Biochemist: The target is a recombinase family protein from Erysipelotrichales: MQKKKAWIYARVSERTQRNLIFYQKDLLCSLAEHMNLEVCGFVHEITKGNTLNTKGIRDILVHVRRKDFDVLLIYDWTRLVIYRDLFMEFKMFCDQHHVSILTIQDIETRFLG

The starting design is a 70-residue minibinder: NARKIKIDLRAALLAFAFQAGELGKKELKKENKKIVKEFKKAAKKGGDDKKVKKEYKKLKKKMKKIAKKL

Predicted starting complex, target first:
Amino acid sequence: MQKKKAWIYARVSERTQRNLIFYQKDLLCSLAEHMNLEVCGFVHEITKGNTLNTKGIRDILVHVRRKDFDVLLIYDWTRLVIYRDLFMEFKMFCDQHHVSILTIQDIETRFLG
Amino acid sequence: NARKIKIDLRAALLAFAFQAGELGKKELKKENKKIVKEFKKAAKKGGDDKKVKKEYKKLKKKMKKIAKKL
């Protein structure tokens, strides 16, 4: 049976927070392994998260348009962008291309309380 | 290497919670909360890598047994 495919995105606002990128990567990669997802790529950025127009997000969007993966893994929605309306715009585009977004925050709030 | 073991254990619990939740099985939600509580207690107490690894294996095995019954 063919595994579903995942990309991972991690972001911090400052270079001094770079270790948090590695924490996000380690956790999300391990989550993908336990969920039997094939990790196809990992993108990380040091940006303020105030725009969707960044190199890392453009790279993810190329793969979304190609429909070559199934799930984007991020820690929480603010790791993508800090404004909810921009996140919802990104989510709508992913949904149109059948890419779901799964966050640690969603799992914790919905299933673990 | 306790850091990596703790991260893997958190990921395993998150994966189990997601899979159980996708199946819509409310009875498993109660058992999952008990397992998470036991894990958090073990992680906060600290300890050597062997003890953390042993508790991880016990919890993972228990979760797999529950998932197979579904």

Structural biologist: Every verdict on binding, like every structure, is computed rather than measured.

Biochemist: In the binder's first helix, A11 rests against the target's S30 and L31. Does A11Q bind less well than the starting design?

Structural biologist: Yes, far less well in the prediction, with no reliable binding pose. Glutamine probably needs more room than this spot on the target helix allows.

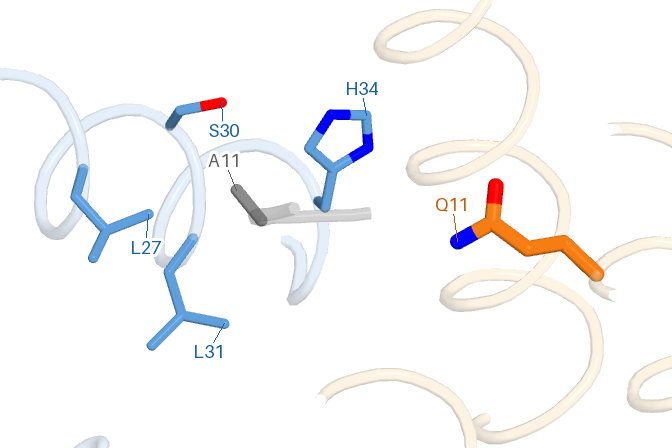
A11Q overlaid on the earlier pose near L27, S30, L31 and H34, with the old side chain gray, the new one orange and target residues blue. The close-ups each come from a single predicted structure, whose polar contacts are dashed; only those that persist from model to model count as bonds in the text.

Biochemist: Binder A12 and A15 lie against target H34, which Y56 in the third helix only grazes. What happens to binding with A12E+A15V+Y56R?

Structural biologist: It is predicted to fall sharply, and the binder has no clear placement. Larger side chains may crowd H34, but the three effects can't be separated.

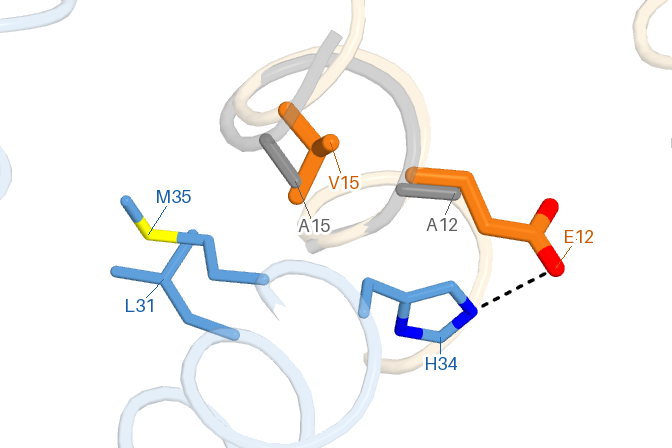
A12E and A15V beside target L31, H34 and M35.

Biochemist: A11Y puts an aromatic ring where alanine meets target S30 and L31. Is it predicted to be the better binder?

Structural biologist: No, predicted far worse, without a convincing complex. Tyrosine can pack well against leucine, but apparently not in so little space.

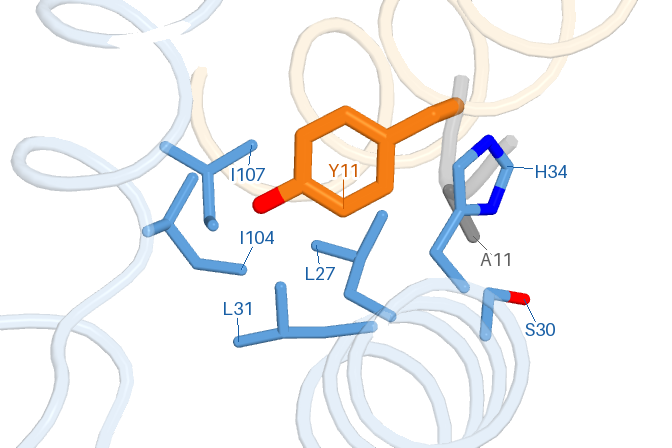
A11Y among target S30, L31, H34, I104 and I107.

Biochemist: Does A11R, at that same contact with target S30 and L31, bind less well than the starting design?

Structural biologist: Yes, modelled binding is much weaker and the pose uncertain. Amide, aromatic and charged replacements all fare badly, which points to size as the shared problem.

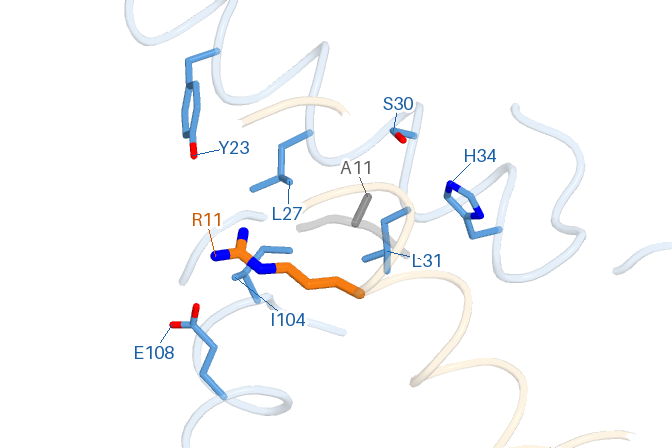
A11R overlaid on the earlier pose near target L27, S30, L31 and E108.

Biochemist: Early in the first helix, binder R3 forms a salt bridge with target D26. What does R3Y do to binding?

Structural biologist: Predicted binding goes up, making this the current lead. Y3 hydrogen-bonds to target D26 and packs against both it and Y23, though binder F18 loses touch with target F111. The ring plausibly adds buried surface while its hydroxyl preserves a polar link.

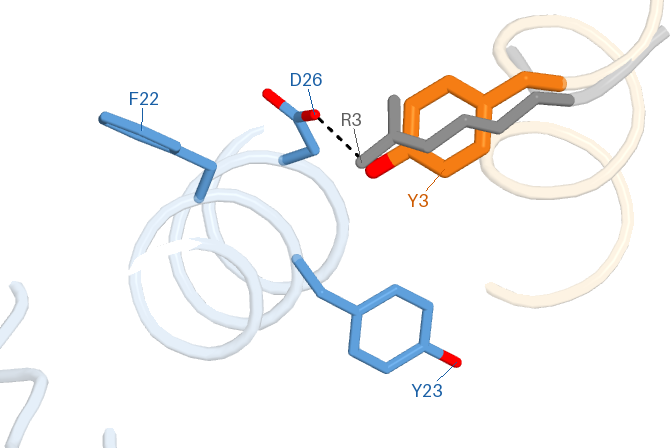
R3Y beside target F22, Y23 and D26.

Biochemist: With Y3 in place, binder A11 still faces target S30 and L31. Is A11Q predicted to improve on this lead?

Structural biologist: No, it is predicted far worse, again with no dependable pose. The gain at position 3 seems unable to offset crowding here.

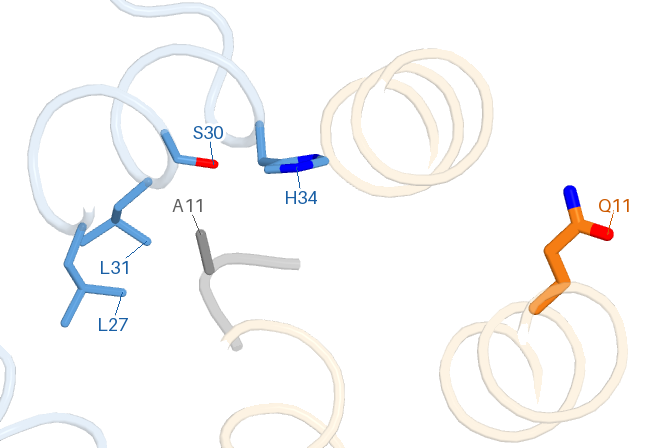
A11Q superimposed on the earlier pose beside target L27, S30, L31 and H34.

Biochemist: Binder D8 hydrogen-bonds to target S30, and G21 skims F111. Binder R10 hydrogen-bonds to the target's Y23 and Y75, leans on L27 and forms a salt bridge with E108. Does D8N+R10Y+G21M bind less well than the current lead?

Structural biologist: No, it is expected to bind about as well, so the lead stays. N8 hydrogen-bonds to target S30 and H34, Y10 lies against L27 and E108 and hydrogen-bonds to the latter, and M21 covers F111. Binder K4 also pairs with target D26, and binder E38 meets H34. These gains may just balance the loss of arginine's network.

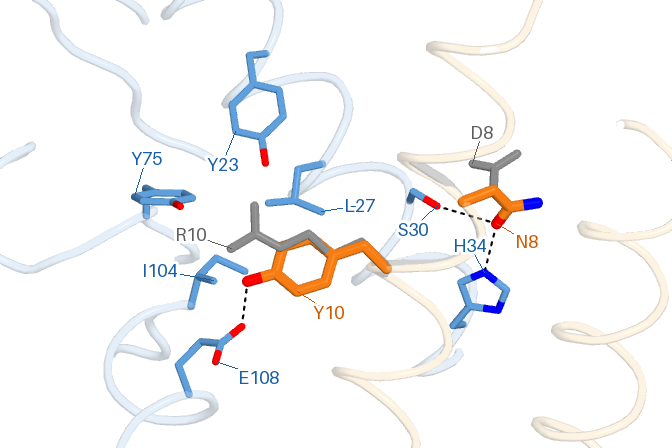
D8N and R10Y with target L27, S30, H34 and E108.

Biochemist: What happens when R10P replaces that arginine, which reaches target Y23, L27, Y75 and E108?

Structural biologist: Computed binding drops steeply, leaving no credible pose. Proline cannot make those polar contacts and, lacking a backbone amide hydrogen, probably disrupts the binding helix too.

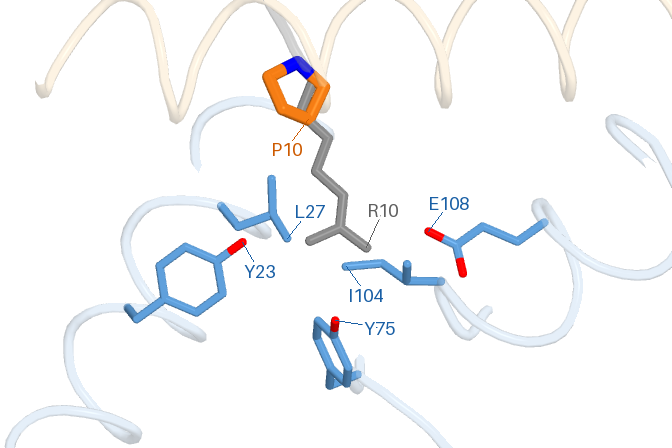
R10P near target Y23, L27, Y75 and E108.

Biochemist: R10Y+L13W+L14N changes that network along with binder L13, against target L112, and binder L14, against I104, I107 and E108. Is this mutant predicted to bind better?

Structural biologist: No, far worse, and its predicted position is unreliable. Since R10Y is tolerated in another combination, suspicion falls on polar asparagine facing the isoleucines, or on tryptophan's bulk.

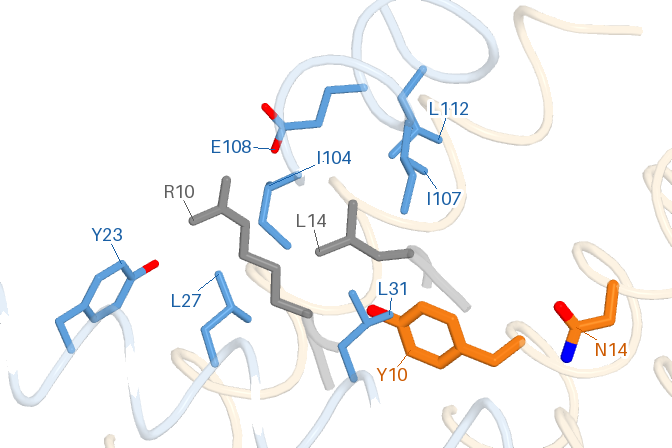
R10Y and L14N overlaid on the earlier pose near target L27, I104, I107 and E108.

Biochemist: Binder F18 nestles against target M35, L102 and I107, while K29 in the binder's second helix and D48 in a loop have no lasting target contact. Does F18Y+K29L+D48S bind less well than the current lead?

Structural biologist: No, it is predicted to bind far better, and all three mutations join R3Y in the lead. Y18 keeps the same partners, L29 reaches target F111, and S48 stays off the interface. Binder E22 gains a salt bridge with target R110, and binder K33 and V36 settle against L112. Engaging the second helix may explain the gain, though no single mutation can be credited.

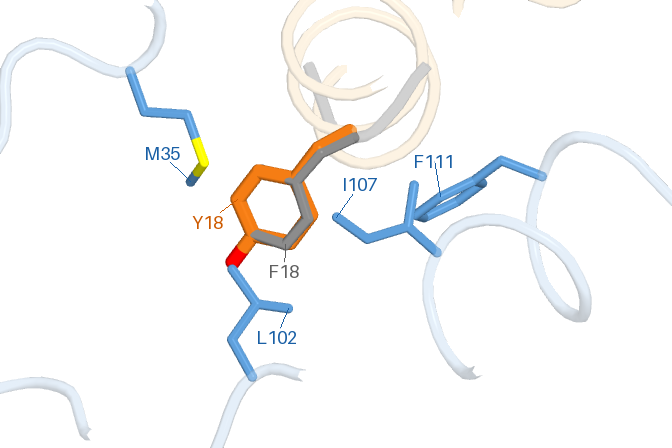
F18Y among target M35, L102, I107 and F111.

Biochemist: Binder E22 now pairs with target R110, Q19 brushes target H34 and M35, and binder K4 has no consistent partner. How does binding change with K4R+Q19R+E22M?

Structural biologist: It is expected to go down greatly, with no well-defined complex. Losing the salt bridge while adding positive charge nearby could be responsible.

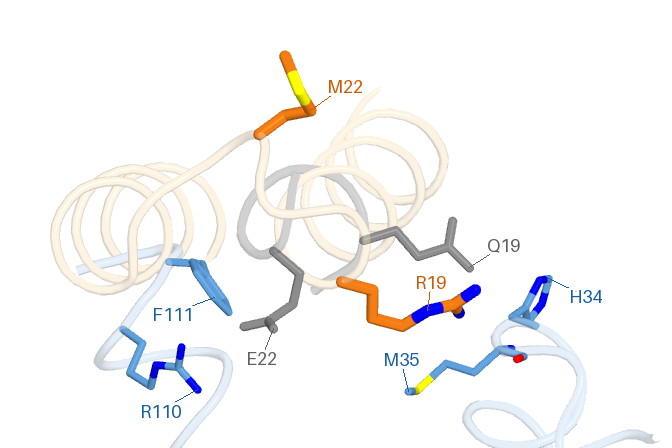
Q19R and E22M overlaid on the earlier pose near target H34, M35, R110 and F111.

Biochemist: I7M+A17R+E22Y alters the same bridge, plus binder I7, against target Y23, D26 and L27, and binder A17, against L112. Is it predicted to be the better binder?

Structural biologist: No, predicted much worse, and no trustworthy pose emerges. Arginine seems ill suited to a leucine surface, and tyrosine cannot replace glutamate's charge, but methionine may contribute too.

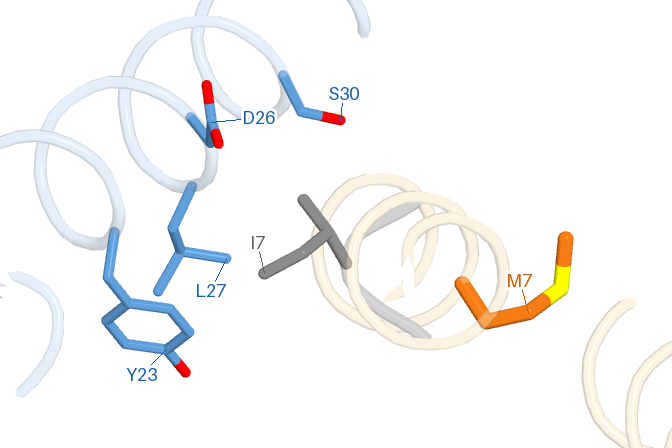
I7M overlaid on the earlier pose near target Y23, D26, L27 and S30.

Biochemist: Binder A17 and K33 both touch target L112, while I7 sits on target Y23, D26 and L27. Does I7V+A17I+K33A bind less well than the current lead?

Structural biologist: Yes, predicted binding is weaker. V7 keeps the same neighbours and I17 spreads over target I107, F111 and L112, but A33 hardly reaches L112. Shortening two side chains may cost more than the isoleucine adds.

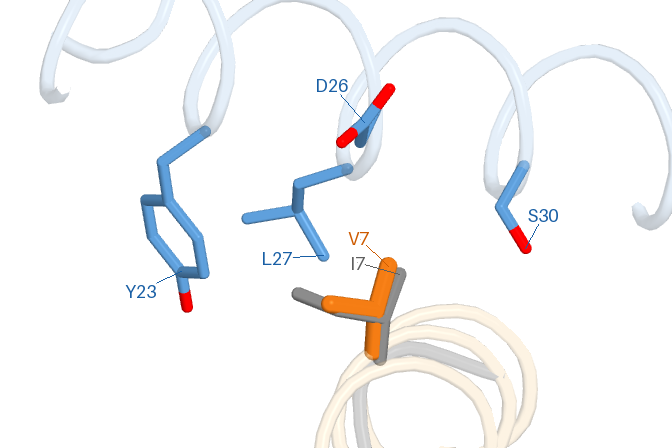
I7V beside target Y23, D26, L27 and S30.

Biochemist: I7V+L14R+Y18M combines that trim at position 7 with changes to binder L14, on target I104, I107 and E108, and binder Y18, on M35, L102 and I107. What happens to binding?

Structural biologist: It plunges in the prediction, and the docking is uncertain. Despite nearby target E108, arginine probably suits this largely hydrophobic patch poorly, and removing the aromatic ring may compound that.

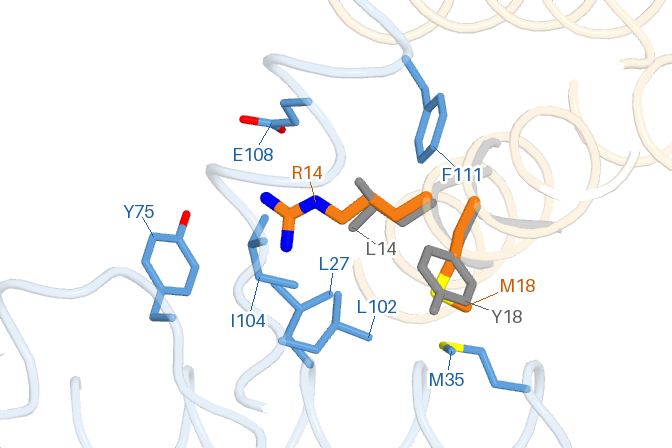
L14R and Y18M overlaid on the earlier pose near target M35, L102, I104 and E108.

Biochemist: Binder Y3 engages target Y23 and D26, while binder D8 hydrogen-bonds to target H34 and A15 rests against it. Is Y3N+D8E+A15I predicted to beat the current lead?

Structural biologist: No, it is predicted far worse, with no settled pose. It gives up the favourable tyrosine, and the larger residues may crowd target H34. Both mutants that enlarge A15 fare badly, though neither isolates it.

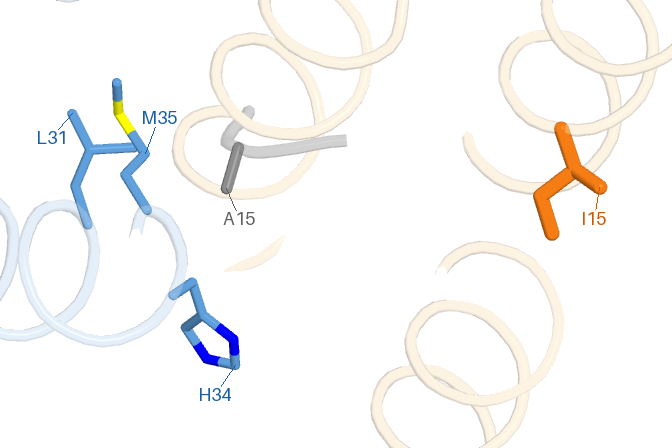
A15I overlaid on the earlier pose near target L31, H34 and M35.

Biochemist: Binder A12 touches target H34, L14 covers target I104, I107 and E108, and E22 pairs with target R110. Does A12E+L14E+E22D bind less well?

Structural biologist: Yes, less well as modelled. E12 and E14 keep those neighbours, but E14 brings its negative charge close to target E108. The shorter D22 loses the bridge and only grazes target F111. Repulsion and the lost pairing probably outweigh new packing between binder R10 and target Y75.

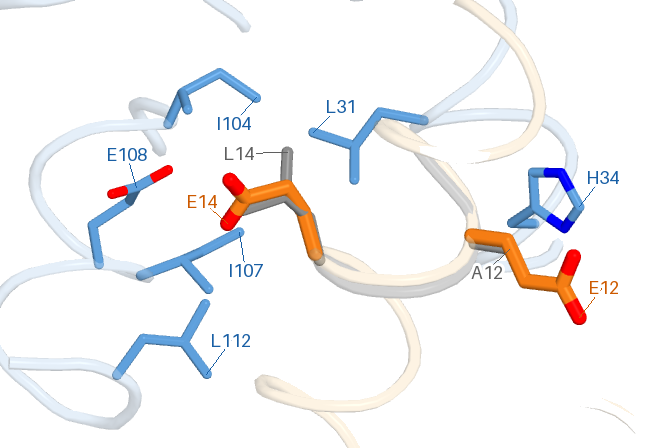
A12E and L14E with target H34, I104, I107 and E108.

Biochemist: Binder V36 lies against target L112, whereas binder K6 and I35 make no persistent contact. What happens to binding with K6A+I35L+V36A?

Structural biologist: It is predicted to fall a long way. None of the new residues holds a target contact, and binder E22 loses its bridge to R110. Trimming V36 may loosen the second helix's grip, though the contacts don't fully explain so large a drop.

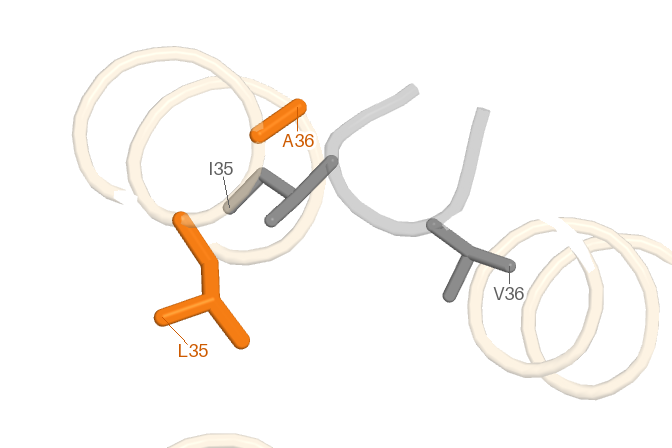
I35L and V36A, with the old binder laid onto the new pose and no target residue near enough to draw.

Biochemist: Which design comes out best overall?

Structural biologist: R3Y+F18Y+K29L+D48S, predicted to bind far better than the start: NAYKIKIDLRAALLAFAYQAGELGKKELLKENKKIVKEFKKAAKKGGSDKKVKKEYKKLKKKMKKIAKKL

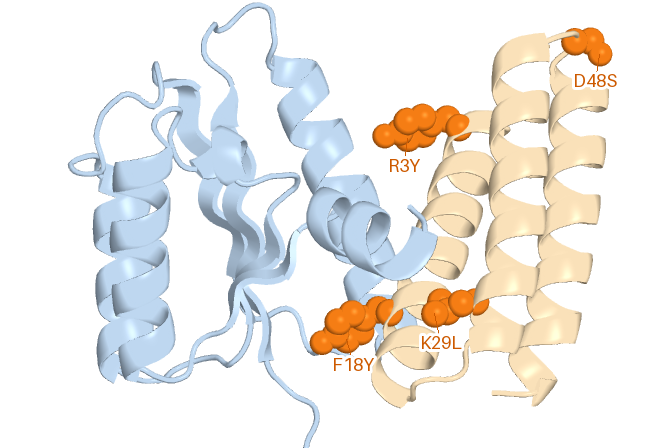
The final complex, with the target pale blue, the binder pale orange and side chains changed from the start as orange spheres.

Biochemist: So what does this target want from a binder?

Structural biologist: The predictions favour a first helix that fits closely against target S30, L31 and H34, with alanine at 11 and, less certainly, at 12 and 15. Tyrosine is preferred to arginine at 3, beside target Y23 and D26. Mutation combinations suggest keeping binder I7 against target L27, L14 against target I104 and I107, and an aromatic ring at 18 against target M35 and L102.

Around that core, the best model pairs binder D8, R10 and E22 with target H34, E108 and R110, respectively, although 8 and 10 allow some variation. It also brings the second helix onto target F111 and L112 through L29, K33 and V36. The predictions argue against bulk at 11 and proline at 10 and, more tentatively, against polar or charged residues at 14, losing glutamate at 22, or shortening the side chains that reach target L112.